# Fitting an antibody to the mixed surface of HPr

A surface that mixes exposed hydrocarbon with polar groups poses two problems at once. A binder must cover the nonpolar side chains closely, and it must compensate the polar groups for any water it displaces. The phosphocarrier protein HPr presents such a site, with helices bearing leucine and isoleucine next to strands and loops bearing charges and hydroxyl groups. The binder here is an antibody Fv. All structures and binding effects described are computed predictions, not measurements.

Target sequence: MKNIIVHVPFEEGLHARPASEITKLCQKFVSDITFIKDTTQIDPKSILGILTLGAGKGDEIRVEVSGEDEEEAVKAIEEFFKEA

Starting Fv: VH: QVQLVESGGGVVRPGRSLRLSCAASGFTFSKYRFNWVRQAPGKGLEWVAYISHGGSIIYYRDSVKGRFTISRDDSKNTLYLQMNSLRTEDTAVYYCARQPYLTIDDDGNVSYTVVWGLGTTVTVSS VL: DIVMTQSPLSLSVTPGEPASISCRSSQSLLVIDGINLLDWYLQKPGHSPQLLIYLASNRYSGVPDRFSGSGSGTEYTLKISRVEAEDVGVYYCMQLSPLSSTFGQGTKLEIK

Here is the predicted structure of the unmutated complex.
């Protein structure tokens, strides 16, 4: 299992457009992925989960990844959140 | 075409065990996450358990935690619910359901799909 | 957990007349982009639930246009403009938690 922290770079937070992009990205990997904000945990392979996280610009999200391709998934998620 | 079919229900006494199966067809099983939902006779719908793809993230309603185990076998396209230490209040029709699947494309177009099984009946009585 | 409260719990309607069912949540279901995480289901006798309205106001594929949904935040309404015999069953609202869901108690619709 890999653990990383990312920060939301989008001015309007994790709204529908970045939520859809994150979902598509995470669905490429067989690893299980969890986004955690405060006490809320969601599965980012579901756009409904991301929308309920309520994450705004600058918010810290802990990302947990566990599975066969966890290294690749972590890299992709880090890059996505850096290039906002 | 796209379907979920439950089996393994029956009549058992309190304290016994049953294993429910949910066979999936017409879609890529490993791509999706699943729920078990139950309905006691004459009552409303009640969520029971959730499993992520791959099976590493699992949640249960409090009243079944420690007694029920949700699992999946992606090679057999099958979802399971192992029910131990059954109680009379577990009497219900049990549905397997694919978690609602929402997509929103770059143009804002929404796709929303749901899939429910037909249900299997579990009766726990003395 | 989010508590979903439906009213009425039972409804008897003359064919061709309108029907209205209310659903209230203990917490707001409104998320970012104005999306309300609430679905409406119909369960006909002897059948599994079937989706009618998703995300508060969107008719699911194949659902007749006499069904409509509205509401936001904590209060939602399902309307049937002209009730038909095939509309008999129990209607449920359901909130869409990513990892768990909760349902209203159900509203039984019958024909007078």

Antibody residues carry the prefix H: or L: for the heavy or light chain, and unprefixed residues belong to HPr. Numbering runs sequentially along each chain rather than by an antibody scheme.

In the starting model, CDR-H2 lies against Asp32, Thr34, Gln41 and Lys45, while H:Leu102 and H:Ile104 of CDR-H3 together cover Ile47 and Leu48. CDR-L1 reaches from His15 and Ala16 to Leu51 and Thr52. Each variant is made from, and compared with, the current lead, which is initially this design.

## The surfaces at Leu51 and Asp43

The substitution L:I35N is predicted to weaken binding greatly. L:Ile35, in CDR-L1, only grazes Leu51, and the asparagine variant cannot be placed on the target reliably. So slight a contact hardly explains the loss, although the isoleucine may help to shape its loop.

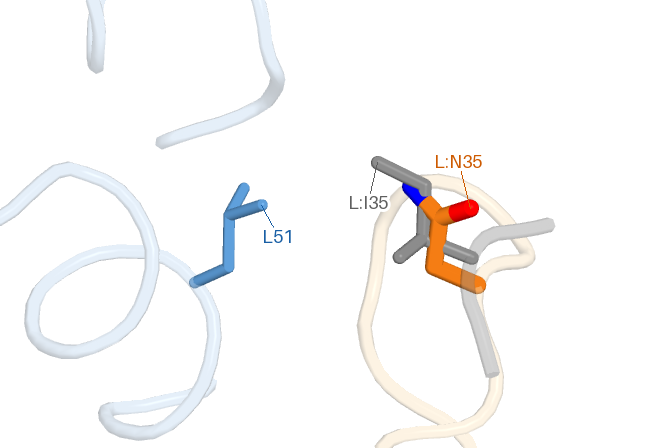
L:I35N beside Leu51, with the old side chain in gray, the new one in orange and the target in blue. Throughout, dashed lines are the polar contacts of just the one model drawn; the text follows the consensus of the predictions, so the two can differ.

With H:H53T + L:S101T, computed binding goes up sharply. In CDR-H2, H:His53 rests against Lys45, whereas the smaller threonine hydrogen-bonds to Asp43 through both its hydroxyl and its backbone. H:Ile57 also gains contact with Gln41. Position L:101, in CDR-L3, makes no lasting target contact as either residue. Supplying donors to the Asp43 carboxylate is the likelier explanation, but the substitutions are not tested separately. This variant becomes the current lead.

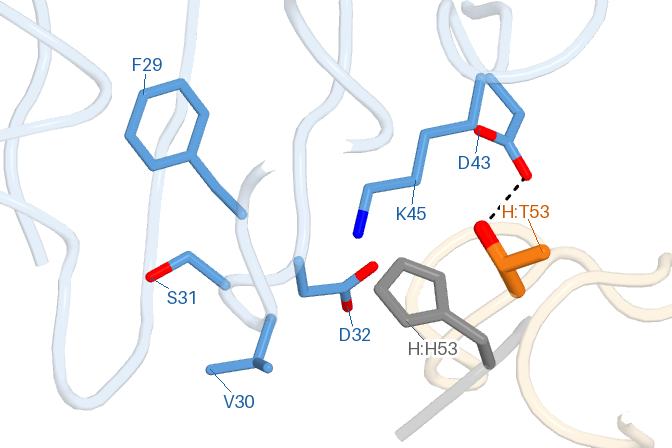
H:H53T with Asp32, Asp43 and Lys45 of the target.

## CDR-L1 and the region around His15

L:I32M leaves predicted binding essentially unchanged. L:Ile32 lies against Leu14 and His15, and the more flexible methionine keeps His15 while exchanging Leu14 for Gly54. Elsewhere, H:Asp106 gains a salt bridge and a backbone hydrogen bond to Arg17. These contacts bring no net advantage, and the lead is retained.

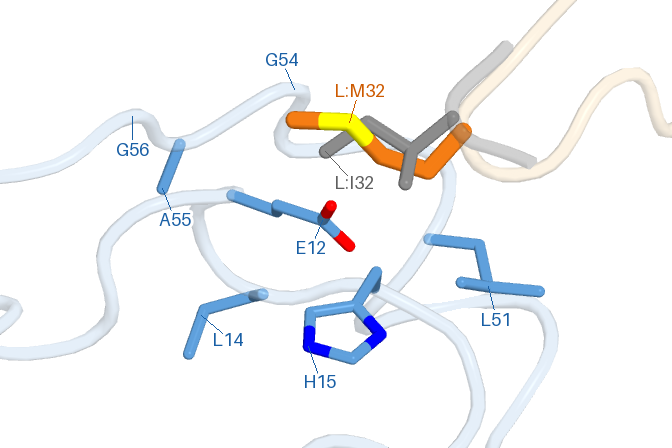
L:I32M among Leu14, His15 and Gly54.

For L:I32S + L:D33N, the predicted effect is strongly negative. Serine gives up the isoleucine's contacts with Leu14 and His15, instead touching Leu51 and hydrogen-bonding to its backbone. L:Asp33 sits against His15 and Ala16 and bonds to the Ala16 backbone, but asparagine keeps only the His15 contact. A carboxylate generally suits an exposed backbone NH near the start of a helix, so its removal is a plausible cost, though either substitution could contribute.

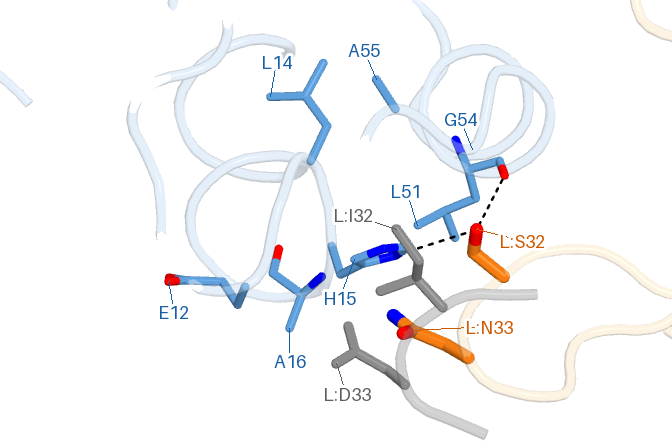
L:I32S + L:D33N near Leu14, His15, Ala16 and Leu51.

L:D33I alone sends computed binding far down. Isoleucine still touches His15 but loses both the packing and the hydrogen bond at Ala16, and H:Ile57 loses Gln41. A hydrocarbon side chain cannot accept a hydrogen bond, which probably accounts for part of the penalty.

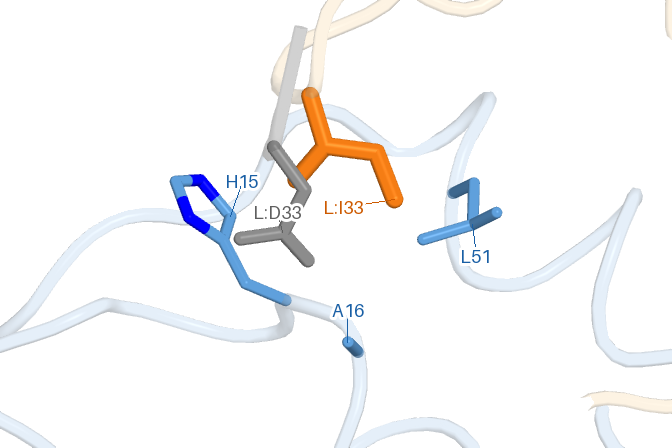
L:D33I with His15, Ala16 and Leu51.

The pair H:T53S + L:I32G is predicted to weaken binding. Serine retains a hydroxyl, yet it loses the threonine's bonds to Asp43 and only brushes Asp32 and Lys45. Neighboring CDR-H2 residues form hydrogen bonds to Asp32, while H:Arg33 and H:Ser52 no longer pack against Asp43. In the light chain, glycine trades the Leu14 and His15 contacts for a backbone bond with Leu51. The threonine methyl may help orient its hydroxyl toward Asp43, but added flexibility from glycine could also explain the result.

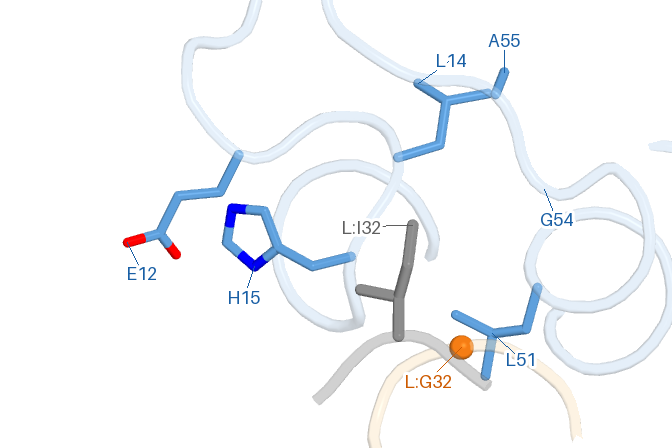
L:I32G near Leu14, His15 and Leu51.

L:D33L has a negative predicted effect, though a milder one than L:D33I. Leucine lies against Ala16 and Leu51 but lacks the aspartate's His15 contact and its bond to Ala16. The heavy chain also adjusts, gaining hydrogen bonds to Asp32, Lys45 and Ser46 while losing packing at Asp43 and Ser46. Nonpolar contact appears to be an incomplete replacement for what aspartate provides.

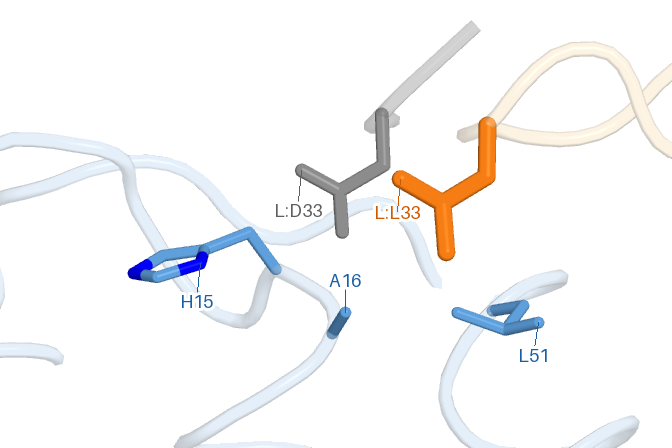
L:D33L beside His15, Ala16 and Leu51.

With L:D33N + L:I35F, computed binding holds about level. Asparagine preserves the shape of aspartate and touches both His15 and Ala16, although the hydrogen bond is absent. Phenylalanine settles against Leu51, which L:Ile35 scarcely reaches. Better packing may offset the missing bond, or asparagine may cost little while L:Ile32 is present. Neither substitution is carried forward.

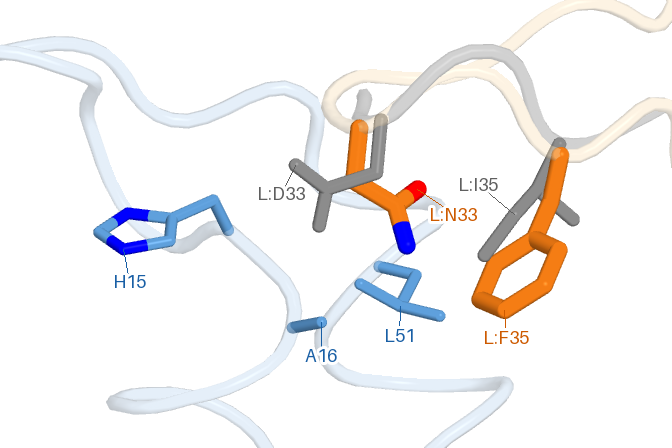
L:D33N + L:I35F with His15, Ala16 and Leu51.

## Polar contacts at Asp43, Ser46 and Ala16

H:R33Y + H:I57Y is predicted to weaken binding severely. H:Arg33, in CDR-H1, touches Ser46 and forms a salt bridge with Asp43; tyrosine keeps the first contact and replaces the second with a hydrogen bond. H:Ile57 spans Thr34, Gln41, Ile42 and Asp43, whereas tyrosine there bonds to Thr34 and packs only against Asp43. H:Thr53 also loses its backbone bond to Asp43. The two rings may be too bulky for this close fit, but their separate effects are unknown.

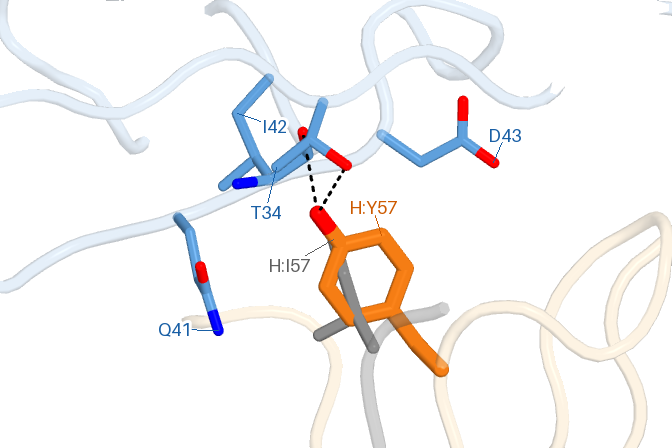
H:I57Y over Thr34, Gln41, Ile42 and Asp43.

The predicted effect of L:D33Y is large and negative. The aspartate's packing and its bond to Ala16 give way to glancing contacts with Ala16 and Leu51, and the adjacent L:Ile32 loses Leu14 and His15. The ring seems both to remove a polar anchor and to disturb the loop around it.

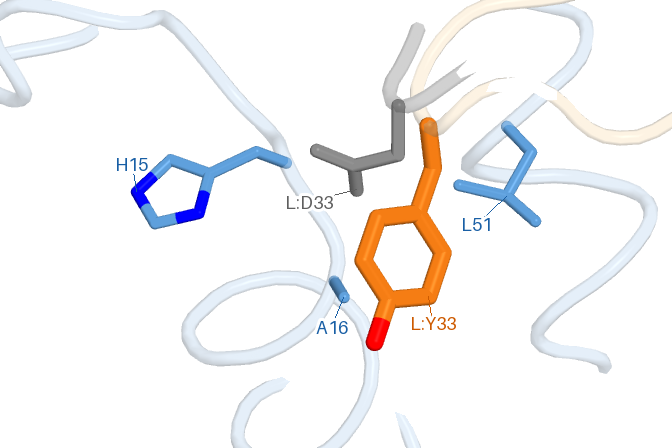
L:D33Y near His15, Ala16 and Leu51.

Computed binding goes down steeply with H:I57Y + L:L37S. In the lead, H:Ile57 covers Thr34 and the stretch from Gln41 to Asp43, while L:Leu37 of CDR-L1 lightly touches Leu48 and Thr52. The variant has no dependable bound model, so its contacts cannot be read. Both variants containing H:I57Y fare badly, which casts suspicion on that tyrosine without isolating it.

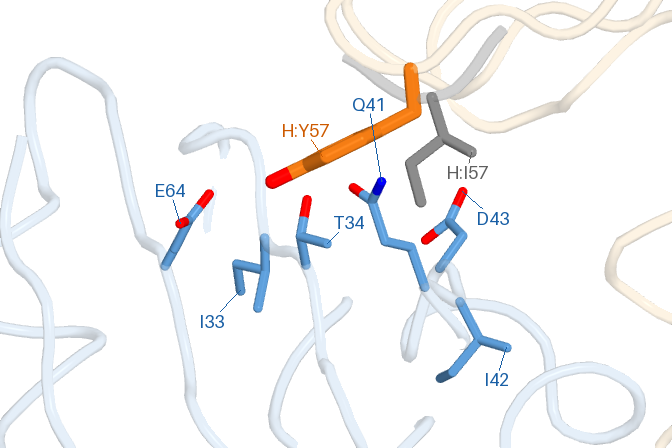
H:I57Y, laid onto the earlier design's pose, with Thr34, Gln41, Ile42 and Asp43.

H:R33E is predicted to strengthen binding. The arginine's salt bridge with Asp43 and its packing there and at Ser46 are replaced by a hydrogen bond to Ser46. Glutamate also brings a negative charge close to Asp43, which would ordinarily be unfavorable, so the contacts do not fully explain the gain. Perhaps the new bond and the smaller side chain outweigh a salt bridge that is costly to desolvate. This variant becomes the current lead.

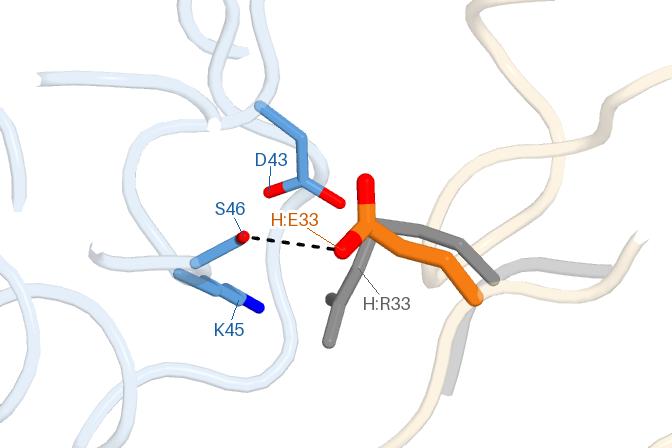
H:R33E beside Asp43, Lys45 and Ser46.

## The Leu48 helix and the neighboring strands

L:V31M makes no appreciable difference to computed binding. In CDR-L1, valine rests on Leu51, while the longer methionine rests on Thr52. One packing contact apparently substitutes for another, and valine stays.

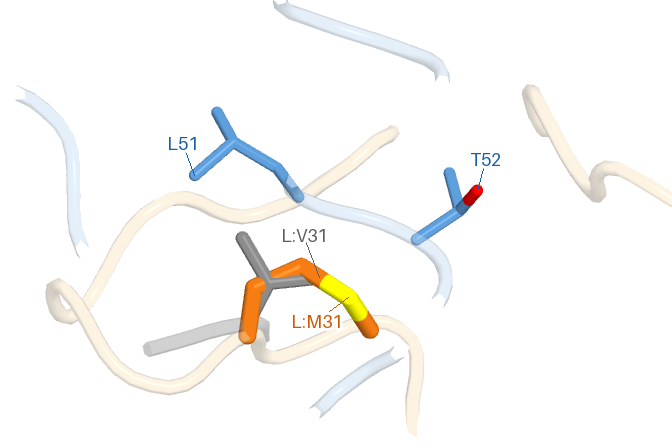
L:V31M with Leu51 and Thr52.

For L:I32S + L:L96P, the predicted effect is positive. In the current lead, L:Ile32 touches His15 and Gly54, and serine keeps only His15. In CDR-L3, L:Leu96 has no persistent target contact, but proline packs against Leu48, and L:Leu99 gains Thr52. Proline restricts the backbone and may settle the loop against this helix, although the contribution of serine cannot be separated. Both substitutions enter the lead. L:I32S also occurs in the much poorer variant with L:D33N, a reminder that a pair's outcome cannot be assigned to one member.

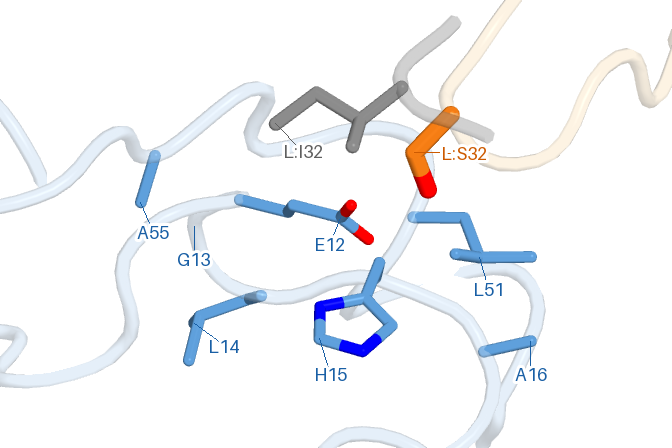
L:I32S near Leu14, His15, Ala16 and Leu51.

H:S52Y + H:T53R is predicted to weaken binding by a wide margin. Both original CDR-H2 residues fit against Asp43, with threonine hydrogen-bonded to it. Tyrosine instead packs and bonds at Thr34 and Ile42, while arginine forms salt bridges with Asp32 and Asp43 and bonds to the Ile33 backbone. CDR-H3 gains contacts too. However, H:Glu33 loses its bond to Ser46, H:Ser56 loses Asp32, and H:Ile57 loses Thr34. The larger side chains seem to make their interactions at the expense of their neighbors.

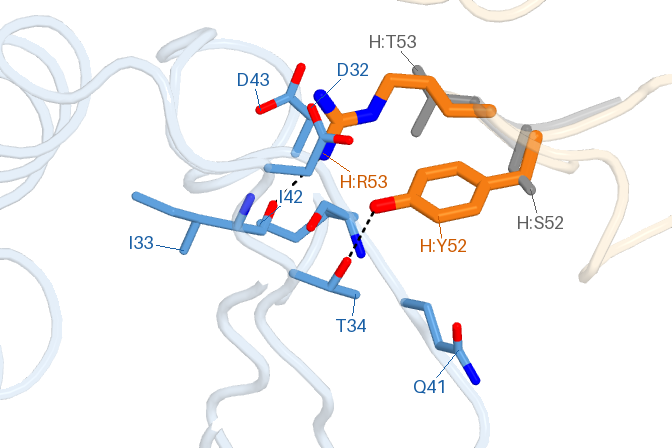
H:S52Y + H:T53R with Asp32, Thr34, Ile42 and Asp43, the old binder laid onto the new pose.

The predicted effect of H:Y112V + L:L99S is roughly neutral. H:Tyr112 of CDR-H3 only skims Leu48, and L:Leu99 of CDR-L3 lies against Thr40 and Thr52; neither smaller replacement keeps a steady contact. H:Ile104 exchanges its backbone bond to Ser20 for packing, and H:Asp106 loses its salt bridge with Lys24. In possible compensation, H:Gln99 meets Leu48 and L:Ser32 bonds to the Ala16 backbone. The lead is unchanged.

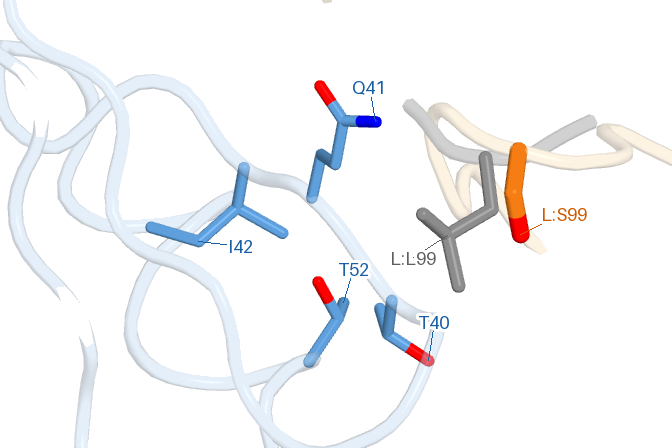
L:L99S near Thr40, Gln41, Ile42 and Thr52.

## The assembled interface

The best design of the series carries H:R33E + H:H53T + L:I32S + L:L96P + L:S101T. It is predicted to bind far better than the starting Fv, and its interface is modelled with confidence.

Final Fv: VH: QVQLVESGGGVVRPGRSLRLSCAASGFTFSKYEFNWVRQAPGKGLEWVAYISTGGSIIYYRDSVKGRFTISRDDSKNTLYLQMNSLRTEDTAVYYCARQPYLTIDDDGNVSYTVVWGLGTTVTVSS VL: DIVMTQSPLSLSVTPGEPASISCRSSQSLLVSDGINLLDWYLQKPGHSPQLLIYLASNRYSGVPDRFSGSGSGTEYTLKISRVEAEDVGVYYCMQPSPLSTTFGQGTKLEIK

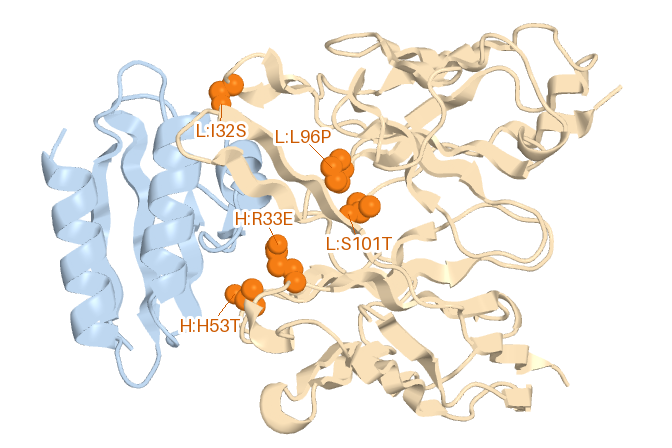
The whole final complex, with HPr in pale blue, the Fv in pale orange and the side chains that differ from the start as orange spheres.

## What HPr asks of a binder

Around Asp43 and Ser46, the predictions favor compact, well-placed hydrogen-bonding groups. Threonine at H:53 bonds to Asp43, flanked by a small H:Ser52 and by H:Ile57 lying across the strands. At H:33, glutamate bonded to Ser46 is preferred to arginine, despite the nearby negative charge.

At His15 and Ala16, the predictions favor aspartate at L:33 as an acceptor for the target backbone. Isoleucine, leucine and tyrosine each lower computed binding, and asparagine breaks even only in the variant that also has L:Phe35. Positions L:31 and L:32 are more permissive, each accepting methionine.

Over Ile47, Leu48 and Leu51, the favored design places nonpolar side chains: H:Leu102, H:Ile104, L:Pro96 and L:Val31. Position L:35 also appears to need a hydrophobic residue. Polar links from H:Tyr59 to Gln41, H:Tyr101 to Gln27 and H:Asp106 to Lys24 complete the modelled interface, although these positions, like H:102 and H:104, are not varied.

The predictions argue against hydrophobic replacements at L:33, asparagine at L:35 and combinations of bulky residues around Asp43, even when those residues offer new salt bridges or hydrogen bonds of their own.